Designing a minibinder against an NYN domain-containing protein

A phenylalanine on one of the target's helices is the landmark of this site. It lies beside a stretch of leucine, methionine and proline side chains, with lysines and aspartates around the edges. The target is an NYN domain-containing protein, possibly just one domain of it, and the binder is a helical miniprotein of 64 residues.

Target sequence: MKVAILVDGGYYKKKAMKAFGNISAKDRAMELYSYCNRHLKETLFQKEVHHDLYRIFYYDCPPIDKQVFHPVLGTVVDFSRSDTKSWTNDFFKELSRKRKIALRLGELSENTVHYNLKYDSTKKLVNGSKSVEDLTTTDFELNLEQKGVDMRIGLDIAQLAFKKQVEKIILIAGDSDFVPAAKLARREGIDFILDPLGAHIKDNLSLHIDGLRTCDSAFKTLSN

Starting binder: GFFSFFSSDDLALFFFLLERYSDDSEIASYVIVAFFLGDYDLLQQLKNGEISRDEFKQRVDDQL

Here is the predicted structure of the unmutated complex.
């Protein structure tokens, strides 16, 4: 079966950081590529199947390239010269060298970039188990608003279905906003698989996909 | 390439709606599906405010 694999890059990087830790850009790119290739081998109806890769579409945004105030540090963080920018550019470079990779880069909404309290830290402050004086940099996360990533995913799903270029789509994402595109693909006879990297999905979403599959137990352990 | 299969008026309507709803990934997904279903009249009704977002989503879902 000919297969397209669509990767929400922000979602993958976030889950992979939790599962495998902070690693080099080259190793993350190799990890992602190997993970995608594991999806090409599966057992269906008690038989082992090896699918043919049409393409891996990787969706992300360019690295942040501006200065952002950090409320705990009390200073500006300059991302234009950051290790994060360097790492991200190296990651895209290593990915683009992989056979059958297509990068789909959107835009960041840099006007809204700021540090937010993590949800768990907010809960601890509200319930009194943590005080304001106890806050550290680890209680905050950078808020990045991505433009066009979800739209590019949906458009590529619809294009693949319209042109009948593949028989199976594997979407590596946790987002439910693609339900109409998944329904369109399935109407056109395409087998639609979601890989939420071990995360729980809503019942409504599960009604409109042909399967769930996560290809590494490291992700499943973190979700439990 | 790919978009040469569509009229310039239909493409203009499509991309206008994608731009208008670029901050709402759910409705944008329905706009994409309506376009590939070929329901340009429904897209025009959404553009003109003749139907609500909820009505638009339901009418696309009825075709799927």
């Amino acid at each position: 079966m000919k297969v397209a694999i669509l990767v929400d890059g922000g979602y993958y990087k976030k889950k992979a950081m939790k599962a495998f830790g902070n690693i080099s850009a080259k190793d993350r790119a190799m990890e992602l590529y190997s993970y995608c290739n594991r999806h090409l081998k599966e057992t269906l109806f008690q038989k082992e199947v090896h699918h043919d890769l049409y393409r891996i579409f990787y969706y992300d945004c360019p690295p942040i390239d501006k200065q952002v105030f950090h409320p705990v540090l009390g200073t500006v963080v300059d991302f234009s010269r950051s290790d994060t920018k360097s790492w991200t550019n190296d990651f895209f470079k290593e990915l683009s060298r992989k056979r059958k990779i297509a990068l789909r880069l959107g835009e960041l909404s840099e006007n809204t970039v700021h540090y937010n309290l993590k949800y768990d830290s907010t809960k601890k402050l509200v319930n009194g188990s943590k005080s304001v004086e106890d806050l550290t940099t680890t209680d905050f996360e950078l808020n990045l608003e991505q433009k066009g990533v979800d739209m590019r995913i949906g458009l590529d799903i619809a294009q693949l279905a319209f042109k009948k270029q593949v028989e199976k789509i594997i979407l590596i994402a946790g987002d439910s906003d693609f339900v109409p595109a998944a329904k369109l693909a399935r109407r056109e006879g395409i087998d639609f698989i979601l890989d939420p990297l071990g995360a729980h999905i809503k019942d409504n979403l599960s009604l409109h996909i042909d399967g769930l599959r996560t290809c590494d137990s490291a992700f499943k352990t973190l979700s439990n | 390439g790919f978009f040469s299969f569509f009229s310039s008026d239909d493409l203009a309507l499509f991309f206008f709606l994608l731009e208008r709803y670029s901050d709402d990934s759910e409705i944008a997904s329905y706009v994409i599906v309506a376009f590939f279903l070929g329901d340009y009249d429904l897209l025009q009704q959404l553009k003109n405010g003749e139907i609500s977002r909820d009505e638009f989503k339901q009418r696309v879902d009825d075709q799927l």

The binder's second helix initially lays Ile32, Val33 and Phe36 across the site, and its N-terminal loop reaches the target's landmark, Phe162. All structures here are predicted, and each mutation's effect is deduced from a calculation rather than measured. Every mutant is built on, and compared with, the best design so far, called the working design. Mutations are always in the binder.

1. What happens on changing phenylalanine 5 to glutamate? Result: the calculation is indifferent, and the working design stays. Phe5, in the N-terminal loop, has no stable contact with the target, while the glutamate forms a salt bridge with the target's Lys163. A charge pair at an exposed edge may gain little over what both partners already get from water.

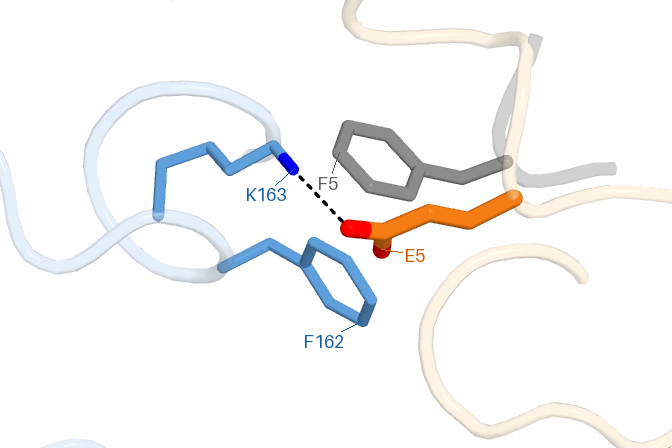
Phenylalanine 5 to glutamate near the target's Phe162 and Lys163, with the old side chain gray, the new one orange and target residues blue. In every panel, a dashed line is a polar contact in that particular model; a bond that most other predictions lack is treated as absent in the text.

2. How does alanine 28 to glutamine, in the second helix, fare? Result: it is favored by the calculation and becomes the working design. Alanine makes no lasting contact, but glutamine reaches the target's Met151. Though polar at the tip, glutamine has a hydrocarbon stem that can lie against methionine, and this extra coverage probably explains the gain.

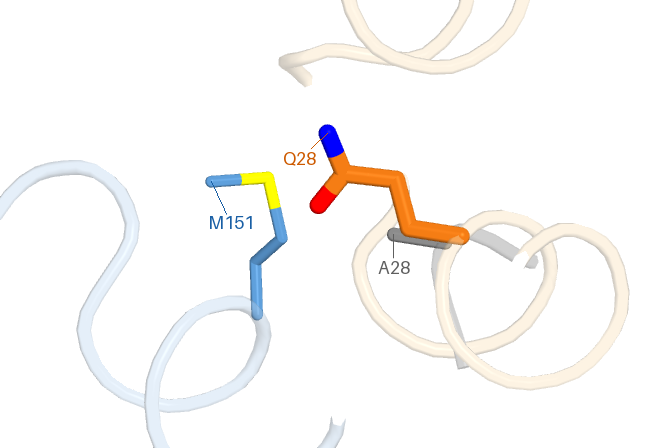
Alanine 28 to glutamine, with the target's Met151.

3. What of phenylalanine 6 to methionine together with valine 33 to phenylalanine? Result: the pair is strongly disfavored and is discarded. Before, the loop's Phe6 rests against the target's Phe162, and Val33 in the second helix sits on the target's Pro180 and Leu184. Afterwards the binder cannot be placed reliably, so there are no new contacts to read. A large ring may not fit where valine does, or the aromatic pairing at position 6 may be missed; this mutant cannot distinguish the two.

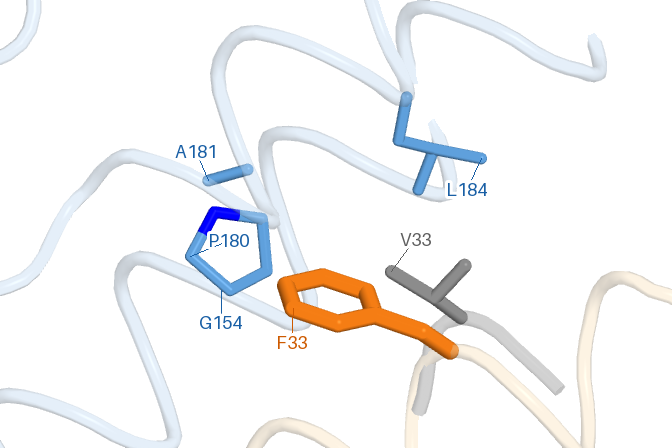
Valine 33 to phenylalanine, with the target's Gly154, Pro180, Ala181 and Leu184.

4. Suppose the second helix takes both tyrosine 30 to methionine and phenylalanine 36 to tyrosine? Result: the calculation heavily disfavors this mutant, and neither mutation is kept. In the working design, Tyr30 leans on the target's Pro180, and Phe36 nestles among its Leu155, Ala158, Gln159 and Phe162. The mutant has no trustworthy binding position. Burying a hydroxyl in that largely nonpolar hollow could be costly, but so could removing the ring from the proline.

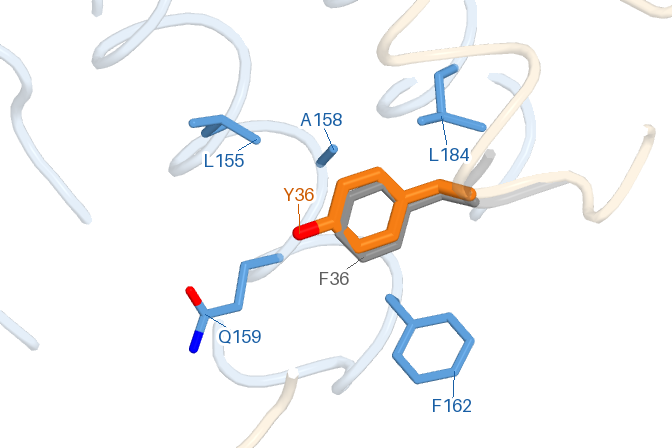
Phenylalanine 36 to tyrosine, with the target's Leu155, Ala158, Gln159, Phe162 and Leu184.

5. What follows from phenylalanine 36 to leucine with glutamine 63 to tyrosine? Result: these are disfavored by a wide margin and are dropped. Gln63, in the fourth helix, has a backbone hydrogen bond to the target's Arg187, but with the mutations the whole docking arrangement becomes uncertain. Leucine is smaller than phenylalanine and may underfill the hollow. Position 36 is common to this mutant and the previous one, which suggests that its ring matters, although it is never changed alone.

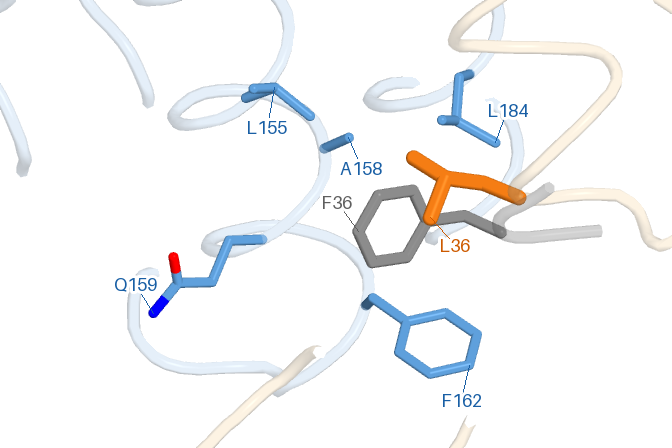
Phenylalanine 36 to leucine, with the target's Leu155, Ala158, Gln159, Phe162 and Leu184.

6. What is the effect of aspartate 23 to asparagine plus serine 29 to isoleucine? Result: the calculation favors the pair, and both enter the working design. Loop position 23 has no steady contact in either form. In the second helix, Ser29 hydrogen bonds to the backbone of the target's Asp177 and touches Pro180, whereas isoleucine lies against the target's Asp150, Asp177 and Phe178. Elsewhere, the binder's Leu64 gains contact with Pro180, and its Asp61 loses a salt bridge to the target's Lys183. Added nonpolar packing may outweigh the lost polar bonds, though removing a negative charge at 23 could also help near the target's aspartates.

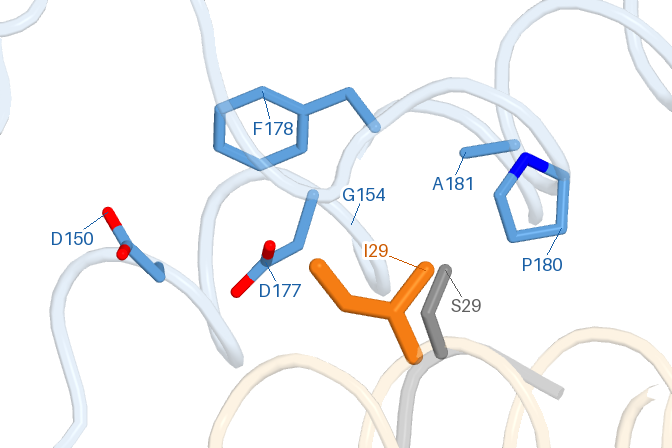
Serine 29 to isoleucine, with the target's Asp150, Gly154, Asp177, Phe178, Pro180 and Ala181.

7. Does glutamate 26 to aspartate make a difference? Result: it is neither favored nor disfavored, and Glu26 remains. Both side chains at this second-helix position press a negative charge close to the target's Asp177, so shortening leaves the likely repulsion in place. The backbone hydrogen bond from position 26 to Asp177 disappears, as does the hydrogen bond from the binder's Ser25, without evident cost.

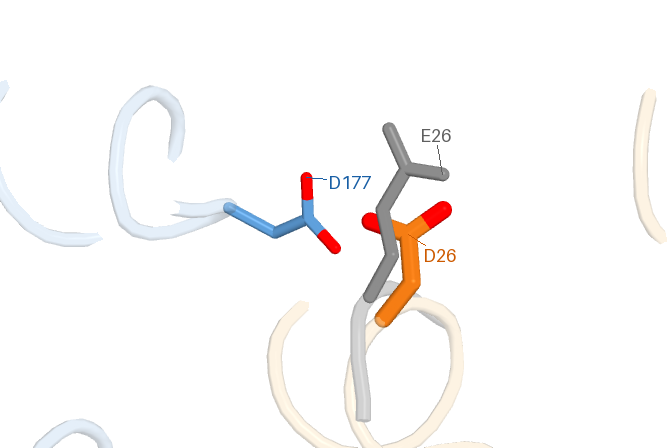
Glutamate 26 to aspartate, with the target's Asp177.

8. How is phenylalanine 3 to leucine received? Result: the calculation sees little difference, so the working design stands. The loop's Phe3 only grazes the target's Leu155 and Gln159, and leucine makes no stable contact. The binder's Phe2 also slips off the target's Phe162. These contacts appear to carry little weight.

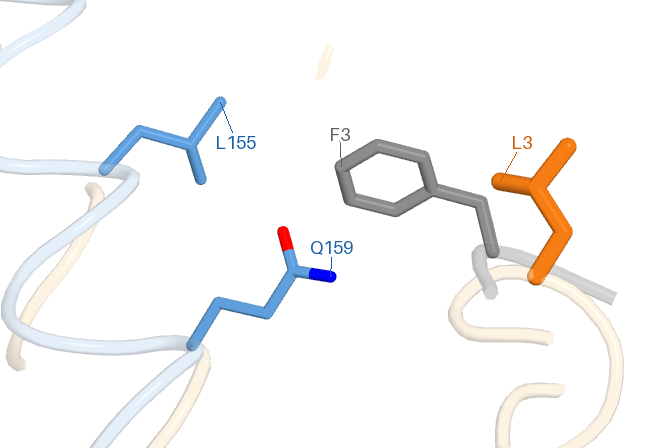
Phenylalanine 3 to leucine, with the target's Leu155 and Gln159.

9. What about phenylalanine 2 to tyrosine and phenylalanine 5 to tyrosine together? Result: the mutant comes out level with the working design and is set aside. Tyr2 keeps the same target neighbors as phenylalanine, namely Gln159, Phe162 and Lys163, while position 5 goes from no steady contact to brushing Lys163. The hydroxyls in this loop can presumably face water, neither costing nor adding much.

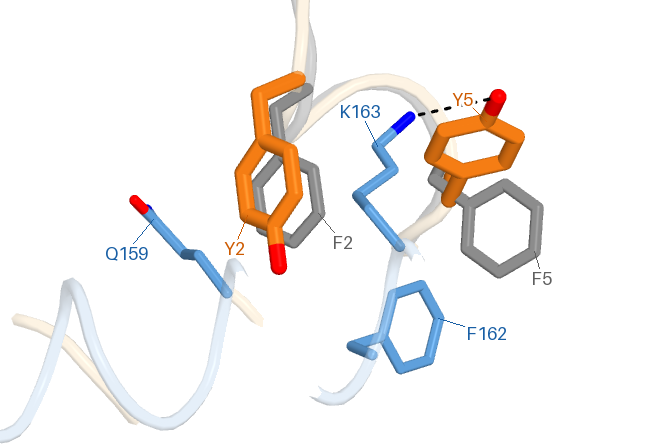
Phenylalanines 2 and 5 to tyrosine, with the target's Gln159, Phe162 and Lys163.

10. What does phenylalanine 2 to valine do? Result: valine is favored by the calculation and is carried forward. It meets the target's Gln159, Phe162 and Lys163 just as the ring does, so the contacts do not explain the gain. A compact side chain may settle against this edge more easily than phenylalanine or tyrosine.

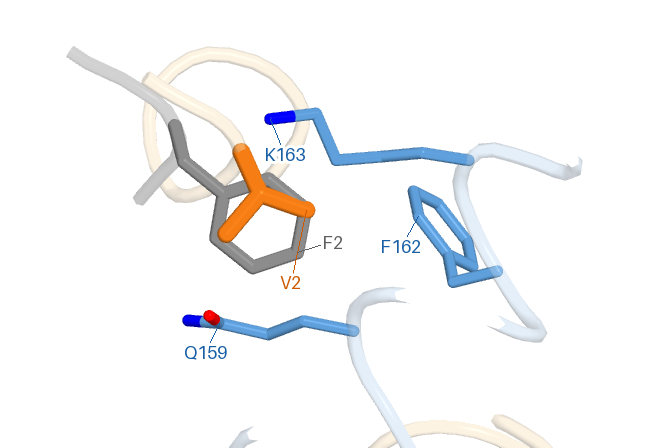
Phenylalanine 2 to valine, with the target's Gln159, Phe162 and Lys163.

11. How does glycine 1 to serine fare alongside phenylalanine 5 to glutamate? Result: the calculation favors this combination, which becomes the working design. Position 1 has no stable contact before or after. Phe5 by now rests against the target's Phe162, and glutamate only skims it, without the salt bridge seen in mutant 1. The contacts offer no explanation. Glutamate alone is neutral in that earlier design, but the loop has since changed, so neither mutation can take the credit.

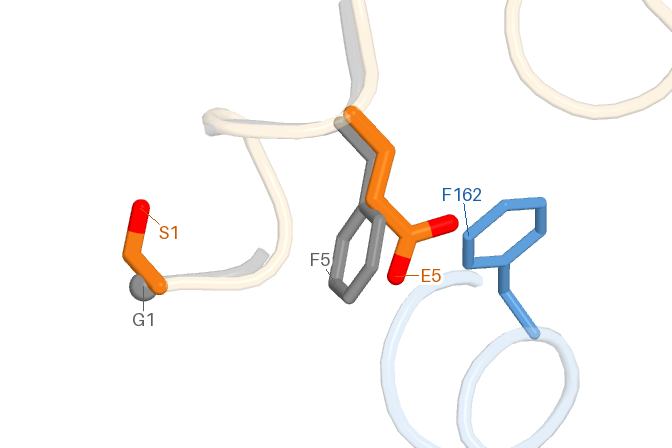
Glycine 1 to serine and phenylalanine 5 to glutamate, with the target's Phe162.

12. What comes of phenylalanine 3 to tryptophan? Result: the calculation has no preference, and Phe3 is retained. The larger ring makes the same glancing contact with the target's Leu155 and Gln159. Since leucine is also neutral here, this position seems too peripheral for size to matter.

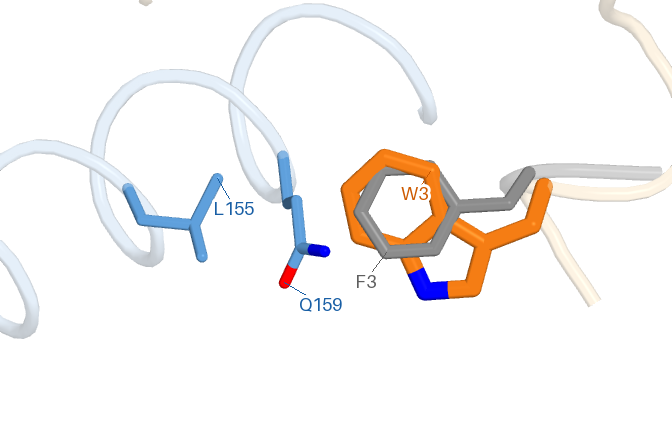
Phenylalanine 3 to tryptophan, with the target's Leu155 and Gln159.

13. How does the design respond to serine 8 to proline? Result: the outcome is essentially unchanged, and the mutation is not adopted. Neither residue engages the target. Position 8 lies at the beginning of the first helix, where proline is generally tolerated.

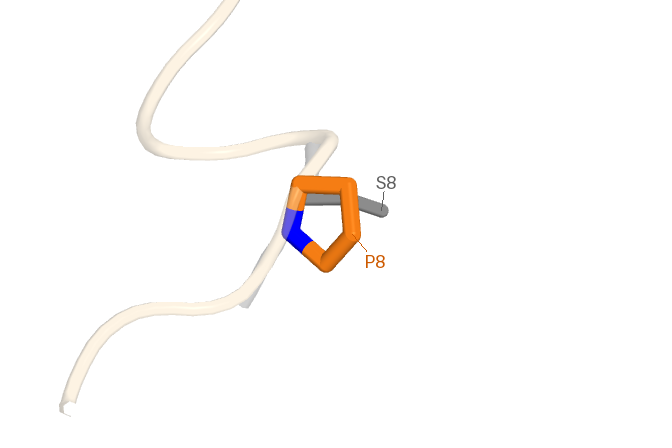
Serine 8 to proline, with no target residue near enough to draw.

14. What if serine 7 to glutamate accompanies glutamate 26 to asparagine? Result: the pair is neutral in the calculation and is left behind. Loop position 7 makes no lasting contact either way. Asn26 still touches the target's Asp177 but removes the like-charge pairing. That repulsion is probably mild, unless the mutation at 7 masks a benefit.

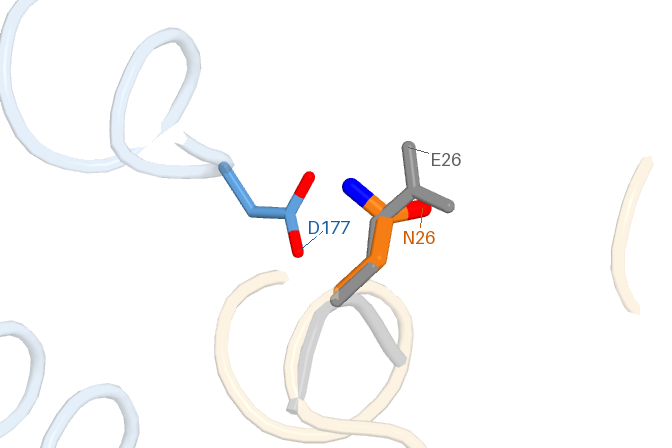
Glutamate 26 to asparagine, with the target's Asp177.

15. What happens with serine 7 to glutamate and tyrosine 40 to histidine? Result: the calculation neither favors nor disfavors them, and the working design is unchanged. Neither position 7 nor position 40, in the third helix, has a steady target contact before or after, which fits the lack of effect.

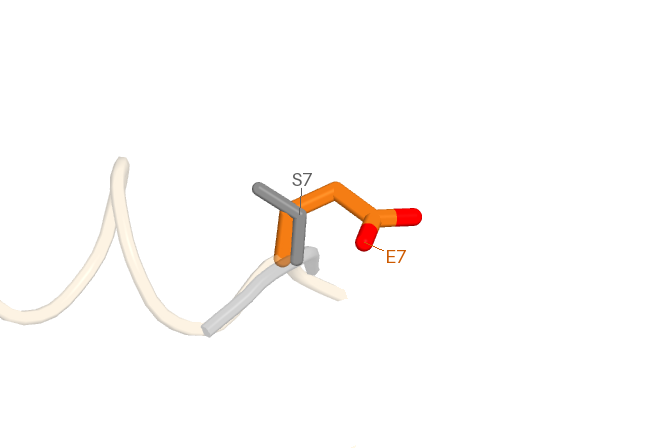
Serine 7 to glutamate, with no target residue near enough to draw.

The best design overall is mutant 11, carrying Ser1, Val2, Glu5, Asn23, Gln28 and Ile29. The calculation strongly favors it over the start and predicts its interface with confidence.

Final binder: SVFSEFSSDDLALFFFLLERYSNDSEIQIYVIVAFFLGDYDLLQQLKNGEISRDEFKQRVDDQL

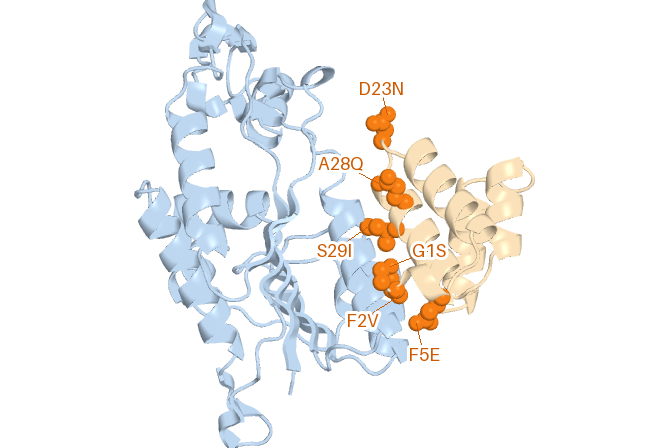
The final complex, with the target pale blue, the binder pale orange and side chains that differ from the start as orange spheres.

Against this target, the predictions favor a mostly nonpolar helical face. The binder's Ile32 covers the target's Met151, Gly154 and Leu155; Val33 covers Pro180 and Leu184; and Phe36 fills the hollow beside Phe162. Around this core, the favored design places the binder's Tyr30 on the target's Pro180, Leu37 and Leu64 on Leu184, and Phe6 on Phe162. The predictions also favor glutamine at binder position 28, long enough to reach the target's Met151, compact valine at 2, and isoleucine at 29 together with asparagine at 23.

They argue against enlarging Val33, shrinking Phe36 or giving it a hydroxyl, and the accompanying mutations at 6, 30 and 63, with the caveat that all these are tested only in pairs. Little predicted gain comes from a salt bridge to the target's Lys163, from tuning the charge beside its Asp177, or from varying binder positions 3, 7, 8 and 40.